# Fitting a minibinder to an AMIN-like domain

A phenylalanine, the second of an adjacent pair in a target loop, sits among side chains from several parts of a 70-residue minibinder. The target is an AMIN-like domain-containing protein from Acidobacteriota.

Target: MIRTSLLVGCLLLLTACPASDTTNNATTQTGSGSNSSSSENGAGTNPTPAPTQTNDSSKDGYAPPVFNGTTKKTRKVNNIESPAVLADVRTGKHNGFDRVVFEFKGSEMPGYYIEYIGEPITQCGSGNKVELTGNGGLEIRFAPAQAHTEEGKPTLFFSDNEQNPGYDIIKKVKSTCDFEGNVTWVVGVSKANNYRVLELENPVRLAVDIEHKEAG

Starting binder: LYGDDGGDRYLSDERQQRMLEYRDEFSPEMQRLLDEYVEVSARLGKKSPEAKELLRKMYQVYYEDYLRSR

Folding the sequences together gives this model.
Amino acid sequence: MIRTSLLVGCLLLLTACPASDTTNNATTQTGSGSNSSSSENGAGTNPTPAPTQTNDSSKDGYAPPVFNGTTKKTRKVNNIESPAVLADVRTGKHNGFDRVVFEFKGSEMPGYYIEYIGEPITQCGSGNKVELTGNGGLEIRFAPAQAHTEEGKPTLFFSDNEQNPGYDIIKKVKSTCDFEGNVTWVVGVSKANNYRVLELENPVRLAVDIEHKEAG
Amino acid sequence: LYGDDGGDRYLSDERQQRMLEYRDEFSPEMQRLLDEYVEVSARLGKKSPEAKELLRKMYQVYYEDYLRSR
Repeated sequence: MIRTSLLVGCLLLLTACPASDTTNNATTQTGSGSNSSSSENGAGTNPTPAPTQTNDSSKDGYAPPVFNGTTKKTRKVNNIESPAVLADVRTGKHNGFDRVVFEFKGSEMPGYYIEYIGEPITQCGSGNKVELTGNGGLEIRFAPAQAHTEEGKPTLFFSDNEQNPGYDIIKKVKSTCDFEGNVTWVVGVSKANNYRVLELENPVRLAVDIEHKEAG
Repeated sequence: LYGDDGGDRYLSDERQQRMLEYRDEFSPEMQRLLDEYVEVSARLGKKSPEAKELLRKMYQVYYEDYLRSR
């Protein structure tokens, strides 16, 4: 900490977020019941309304017992004043699903847009091809967000921007964009199964689960 | 505080080396955890429960240091 400012390449992330009340503003991250309404409209763009019993939102990583997922795109708009700073990306294998977790600094959840996409998958800017599983992947875009400091240094301190967990469904996760307030990752999947989204707090995180069971 | 969210934590050799290059810039607690992590992960492996627990503590201390620096 004493030298946190001197770790500009890695730790300027600590200063890139405004002083926000991370402890209090988590209403959208409760994961409670009919929270599907905080997503975009209707059956076409949102997960099928989660039939959520009021889940204990204080339990990090806890998954609702019923997997109510979708293969359709998801769009959640959050017009936060400063870009959310991506701090970490983690994957996990669980009974019945694989998980990817996006963790942000500060207390504000960025907007997110999730969609299965086909090949070619490319890095923004360069246009270089991204090799996943050969069948496309689940694209997860955050806006407004960034994965770099104001000086342009990467903000992912602990985790790599390409990971190959090799789980049953999630084979690879890889950053494809960090530009003009957009942070995009693609999840290389063995099958385009149903996914679900959970908003977590303290710190702000988005968990995306992809079901092992094949979509019908 | 910084509980389990179902995402596995792993510190690659590249990231570990980078942290070591900037060791003196971390808080004393983070420095101590990093040193212990390097020793434990070399002896027991990065996927050992002991190494994973140390890494979890490093994440927590890093986040706490962030909060204090604001």

Every structure and outcome here is computed rather than measured, with effects judged by comparing modelled interfaces. Each candidate is built on the baseline, the best design so far. Residues belong to the binder unless marked as the target's.

## 1. D8Q and Y62W

Loop residue D8 makes a backbone hydrogen bond with target T91, and Y62 in helix 3 rests on target F157 and F158. What do you predict D8Q with Y62W does to engagement?

Probably weaker engagement. W62 keeps both phenylalanines and adds target K105, but the pose shifts and Q8 loses the bond. Either swap could be responsible.

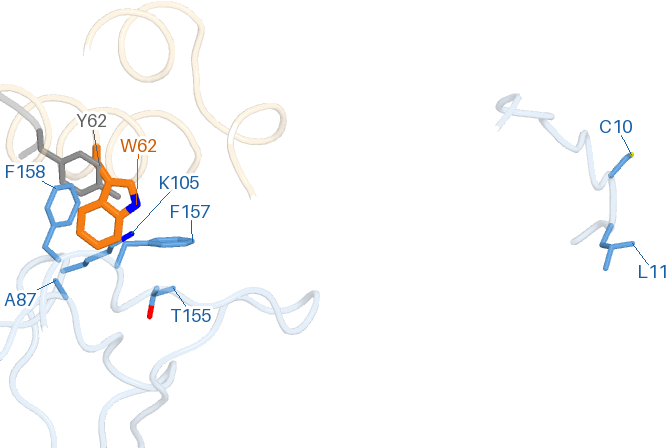
Y62W beside target K105, F157 and F158, with the old side chain gray, the new one orange and target residues blue. Only one of the repeated predictions is pictured each time, with dashes for its possible hydrogen bonds; a bond that most other predictions lack is treated as absent in the text.

## 2. R9K

Loop residue R9 lies against target R90, despite their like charges. How does R9K fare against the baseline?

About equally in the prediction, so the baseline stays. K9 remains near R90 without packing against it, suggesting that this packing matters little.

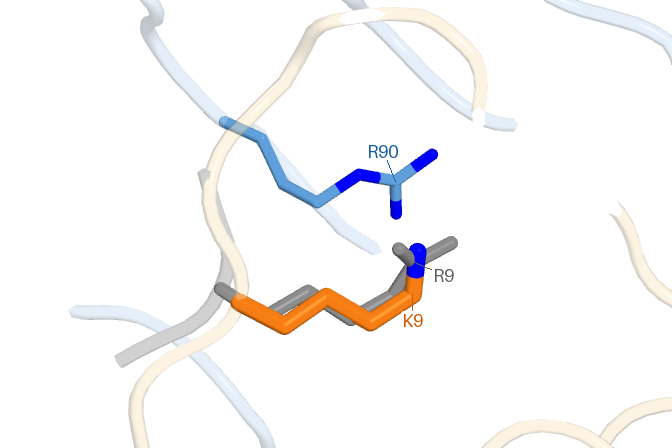
R9K beside target R90.

## 3. F26I

F26, in the loop after helix 1, touches target F157. Does F26I reduce predicted affinity?

Yes, it seems to fall. I26 makes no lasting contact, and the binder sits differently. A shorter, branched side chain probably cannot replace the ring's reach.

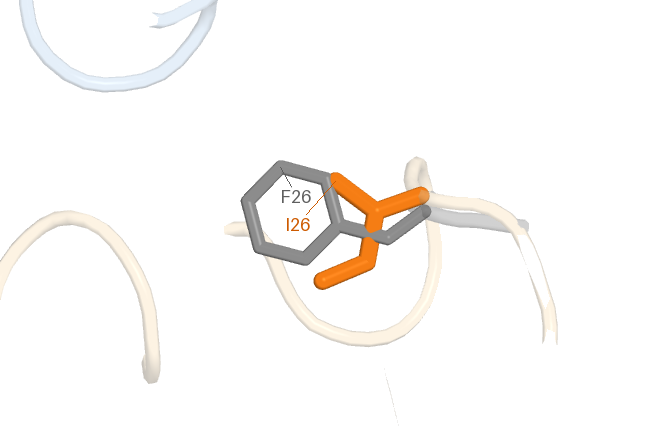
F26I, with the old binder laid onto the new pose.

## 4. D5Y and R9E

Loop residue D5 forms salt bridges with target R90 and R205 and a backbone hydrogen bond with target R99. R9 also touches R90. Up, down or flat: where do D5Y and R9E send predicted binding?

Far down. The model cannot place the binder reliably. Removing an acid that pairs with arginines is a plausible cause, but the charge reversal at position 9 may contribute.

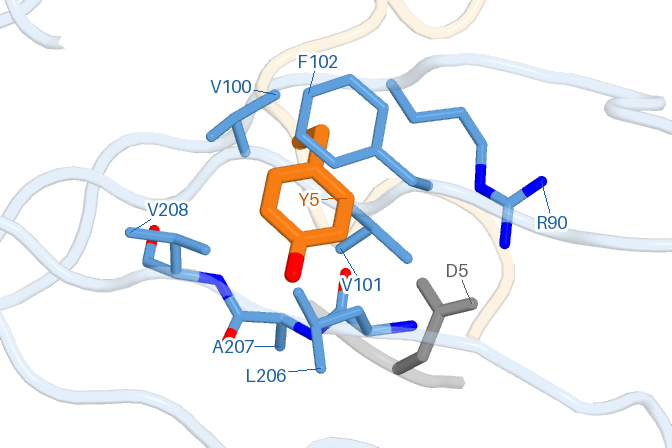
D5Y laid onto the earlier pose, near target R90 and V101.

## 5. E14S and E25D

In helix 1, E14 sits near the likewise negative target D160, while E25 has no regular partner. Is the candidate with E14S and E25D predicted to bind less well?

No, better, and it becomes the baseline. S14 only grazes D160, and D25 forms a salt bridge with target K153. Relieved repulsion and the new charge pair may both help.

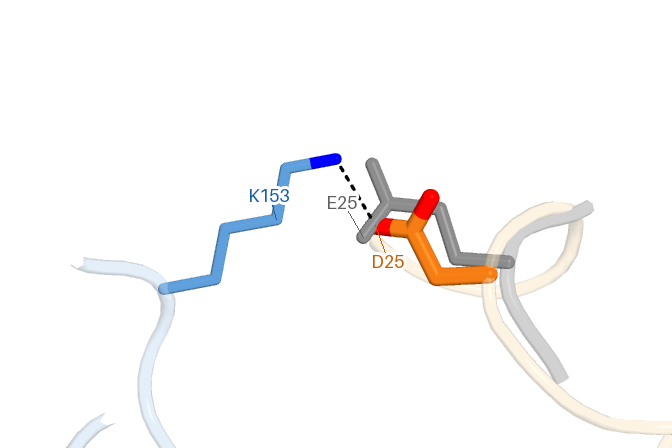
E25D beside target K153, with the old binder laid onto the new pose.

## 6. L1P and R15Y

L1, at the chain's start, stays off the target. R15 in helix 1 pairs with target D160 and hydrogen-bonds to the backbone of target L156 and S159. Do L1P and R15Y improve predicted binding?

No, it is far worse, with no dependable pose. A rigid ring may fit poorly against this loop, though the proline's part is unknown.

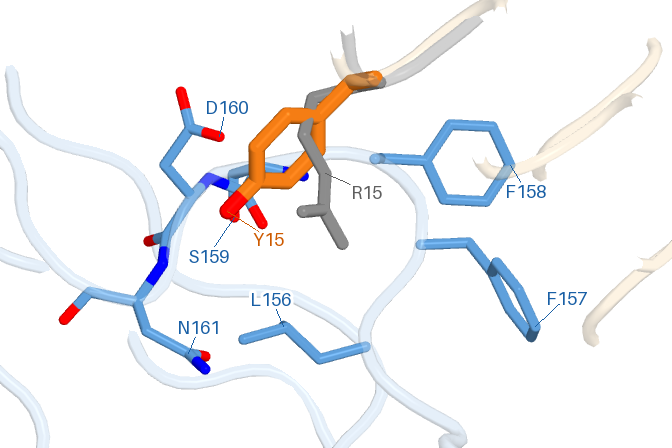
R15Y laid onto the earlier pose, beside target L156 through N161.

## 7. F26H and L55R

F26 touches target F157, and L55 in helix 3 touches target F158. What should F26H with L55R do to engagement?

Probably weaken it greatly. In a shifted pose, H26 moves to F158, R55 has no stable partner, and L11 and R15 leave F158. Polar replacements likely suit these oily rings poorly.

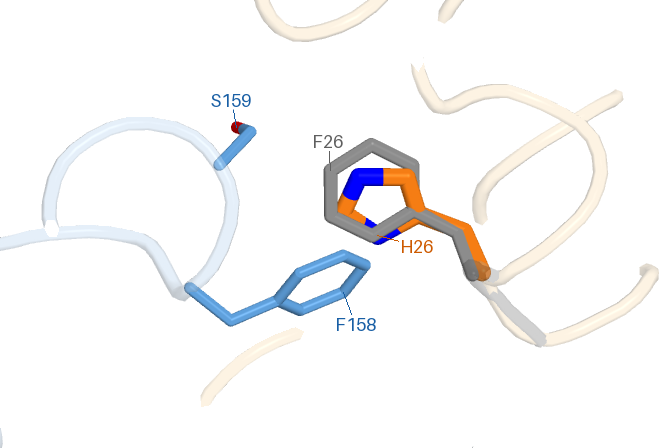
F26H near target F158 and S159, with the old binder laid onto the new pose.

## 8. L11F and Y66E

Loop residue L11 touches target F158, while Y66 in helix 3 lies on target K105 and G106. How does the candidate with L11F and Y66E compare?

It is predicted to fare far worse. F11 keeps F158 and E66 pairs with target K153, but the binder moves, pulling R18 off target P154 and F157. The new salt bridge apparently cannot offset the rearrangement.

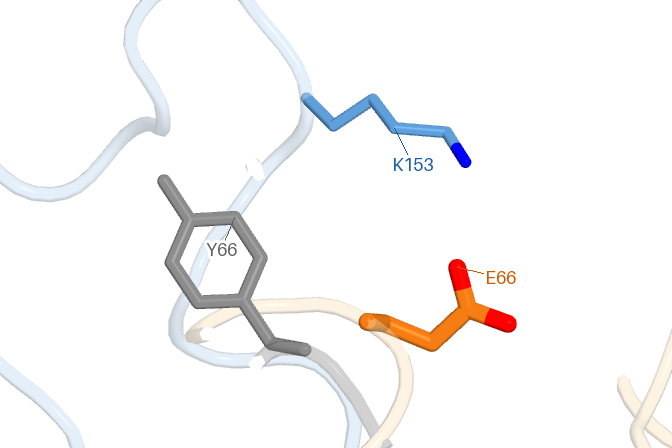
Y66E beside target K153, with the old binder laid onto the new pose.

## 9. L55A

L55 presses on target F158 from helix 3. Does L55A reduce modelled affinity?

Yes, sharply. A55 falls short of the ring, and Y59 trades its hydrogen bond with target D88 for one with target E103. This lone swap suggests that leucine's nonpolar bulk is needed around F158.

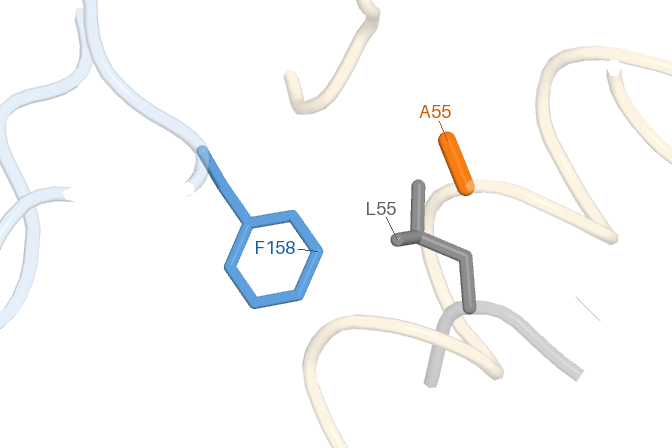
L55A near target F158.

## 10. G6T and Y59H

Loop residue G6 hydrogen-bonds through its backbone to target H94. Y59 in helix 3 bonds to target D88 and touches target F158. Do G6T and Y59H move predicted binding up, down or nowhere?

Down. H59 keeps both partners and also bonds to target E103, but T6 loses H94. The pose shifts, and D5 lets go of target R90 and R99. The loop may need glycine's flexibility, though neither swap is isolated.

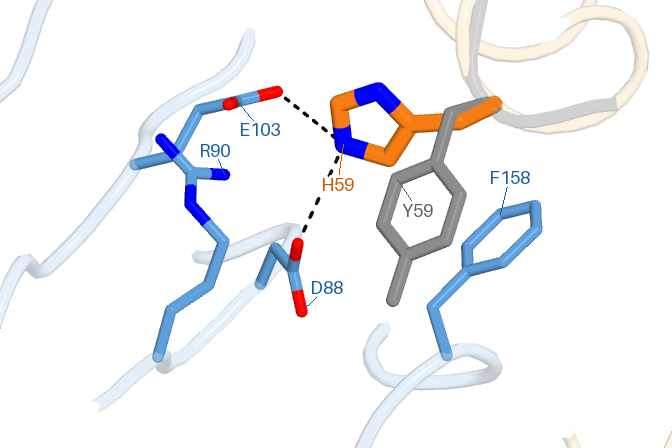
Y59H among target D88, R90, E103 and F158, with the old binder laid onto the new pose.

## 11. Y62F

In this baseline, Y62 touches target A87, K105, F157 and F158 and hydrogen-bonds to the backbone of target T155. Is Y62F expected to bind less well?

Yes, less well. F62 retains K105 and both phenylalanines but loses A87 and the T155 bond. Tyrosine's hydroxyl, which tryptophan also lacks, probably helps secure the ring.

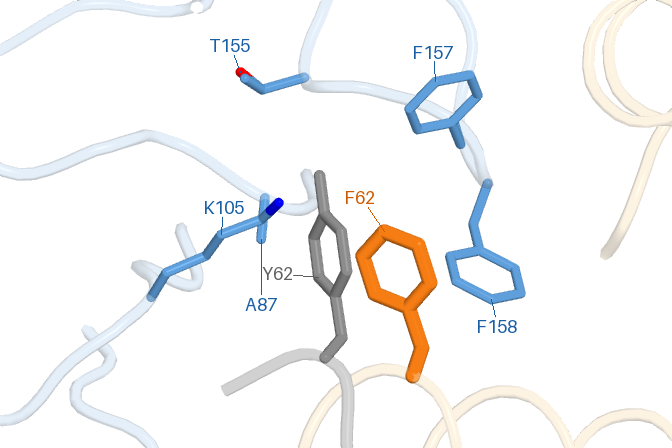
Y62F among target A87, K105, T155, F157 and F158.

## 12. Y63G and L67F

Late in helix 3, Y63 covers target G106 and P203, and L67 brushes G106. Is predicted binding better with Y63G and L67F?

No, worse. F67 settles on G106, but G63 merely skims target K105 and the pose shifts. Glycine removes a broad contact surface and may also loosen the helix.

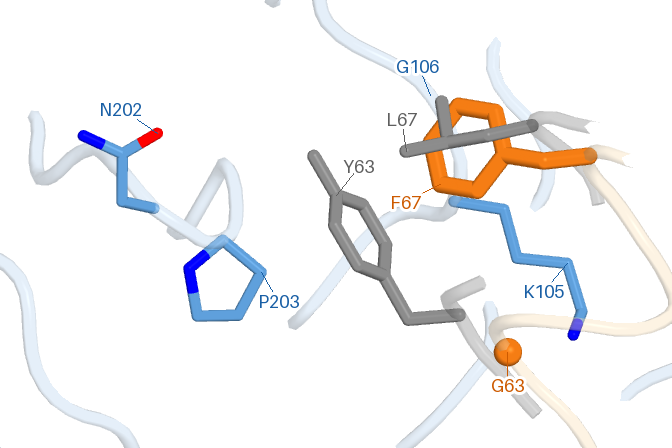
Y63G and L67F near target K105, G106 and P203.

## 13. L1V and Y22D

L1 has no regular partner, whereas Y22 in helix 1 spans target K153, P154 and F157. What do you predict for L1V with Y22D?

Probably much weaker engagement. Neither new residue holds the target, and the binder shifts. Losing the ring is the likelier cause, since a short acid cannot cover proline and phenylalanine.

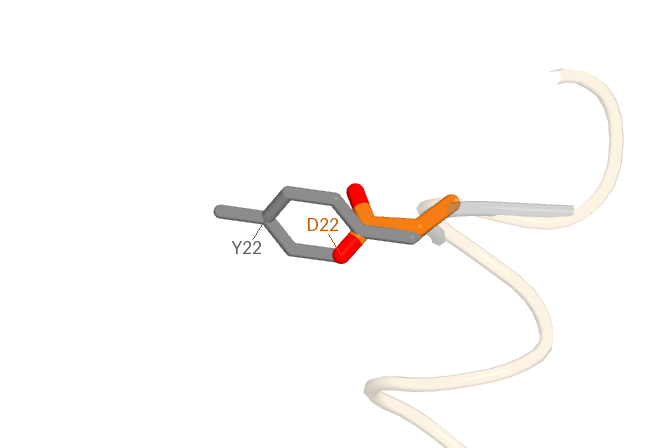
Y22D, with the old binder laid onto the new pose.

## 14. R9Y

R9 rests against target R90. How does R9Y fare beside the baseline?

Far worse in the prediction. Y9 still touches R90, but the pose shifts and D5 loses target R99 and V101. Since lysine is tolerated, the position may need a flexible positive chain near target acids D88 and E103.

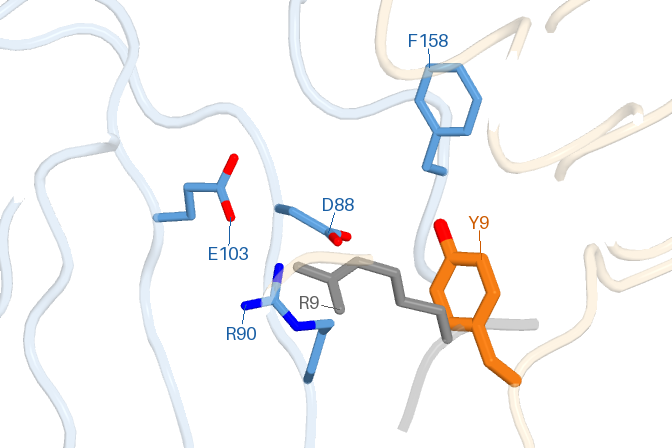
R9Y among target D88, R90, E103 and F158.

## 15. R18T and Y22E

In helix 1, R18 and Y22 both lie on target P154 and F157, and Y22 also meets target K153. Do R18T and Y22E reduce predicted affinity?

Yes, greatly. T18 falls out of contact and E22 hardly reaches F157. Both candidates with an acid at position 22 do badly, suggesting a need for nonpolar cover, though each carries another swap.

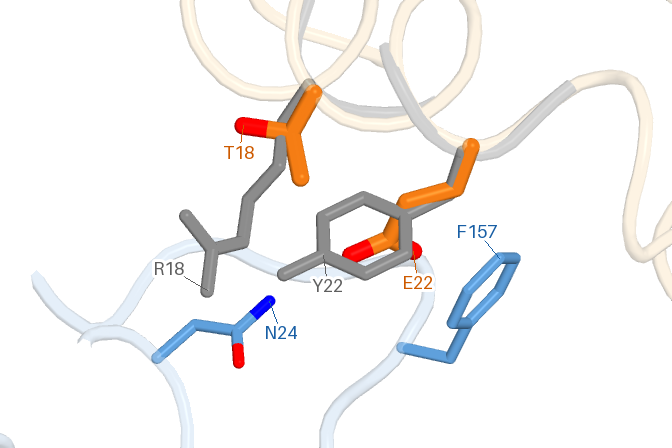
R18T and Y22E near target N24 and F157, with the old binder laid onto the new pose.

## 16. R15A

R15 lies along target F158, S159 and D160, with a salt bridge to D160 and bonds to the loop's backbone. Up, down or flat: what does R15A do to predicted binding?

Up, making this the baseline. A15 nestles against S159, its backbone bonds to D160, and S12 regains a hydrogen bond to D160. A small side chain may let the helix approach more closely, which also fits the poor result with tyrosine.

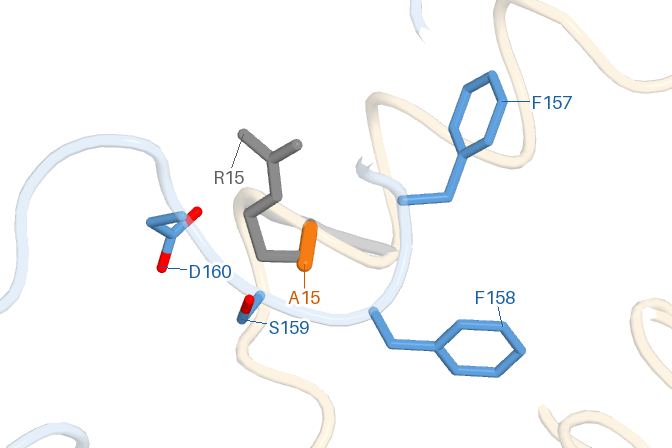
R15A beside target F157 through D160, with the old binder laid onto the new pose.

## 17. R18Y

R18 stretches across target P154 and F157. Is R18Y predicted to bind less well than the baseline?

Yes, less well. Y18 keeps both partners, so its own contacts do not explain the drop. The pose shifts, however, and D5 loses target R99 and V101.

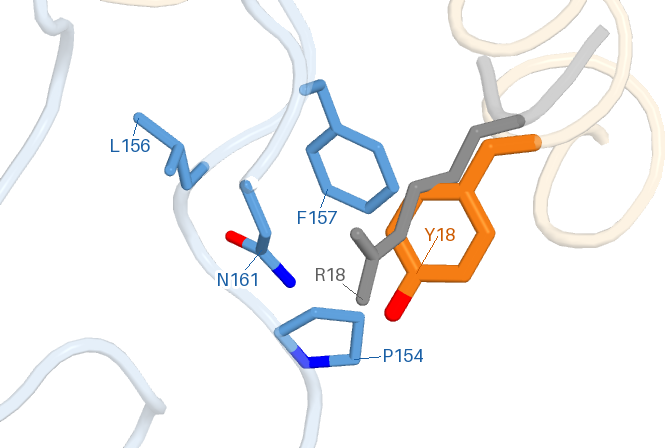
R18Y near target P154, L156, F157 and N161.

## 18. L11R and M58Q

L11 and helix 3's M58 both touch target F158. Does the binder do better with L11R and M58Q?

No, predicted binding is far worse. R11 still meets the ring, but Q58 only grazes it and the pose shifts. Together, the swaps probably make its surroundings too polar.

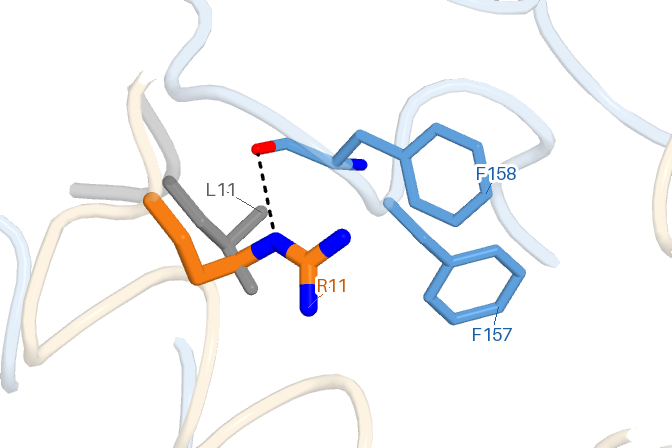
L11R beside target F157 and F158.

## What the predictions favor

The best design carries E14S, E25D and R15A. It has a confidently modelled interface and is predicted to bind far better than the start.

Final binder: LYGDDGGDRYLSDSAQQRMLEYRDDFSPEMQRLLDEYVEVSARLGKKSPEAKELLRKMYQVYYEDYLRSR

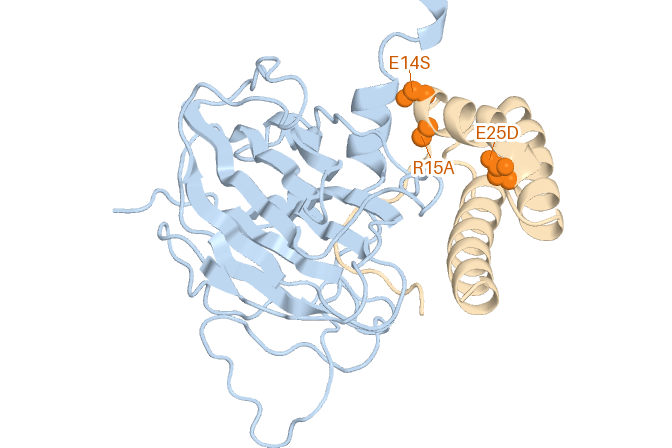
The final complex, with the target pale blue, the binder pale orange and changed side chains as orange spheres.

Above all, the predictions favor a nonpolar enclosure for target F157 and F158, built from L11, M19, Y22, F26, L55, M58, Y59 and Y62. Lone swaps support leucine's bulk at 55, a ring at 26 and tyrosine's hydroxyl at 62. R18 adds a long, flexible cover over target P154 and F157.

Near target D160, small uncharged residues are favored: alanine at 15 and, less certainly, serine at 14. D25 supplies an acid for target K153, while Y63 and Y66 cover target P203, K105 and G106. Along the target's strands, the best design keeps D5 against target R90 and R205, backbone bonds from G6 and D8, and a positive residue at 9, where arginine or lysine serves.

The predictions argue against shrinking the enclosure's side chains or making them polar, and against tyrosine at 9 or 18. They also warn against judging a swap by its salt bridges: candidates that gain one often fare worse, while giving up R15's accompanies an improvement.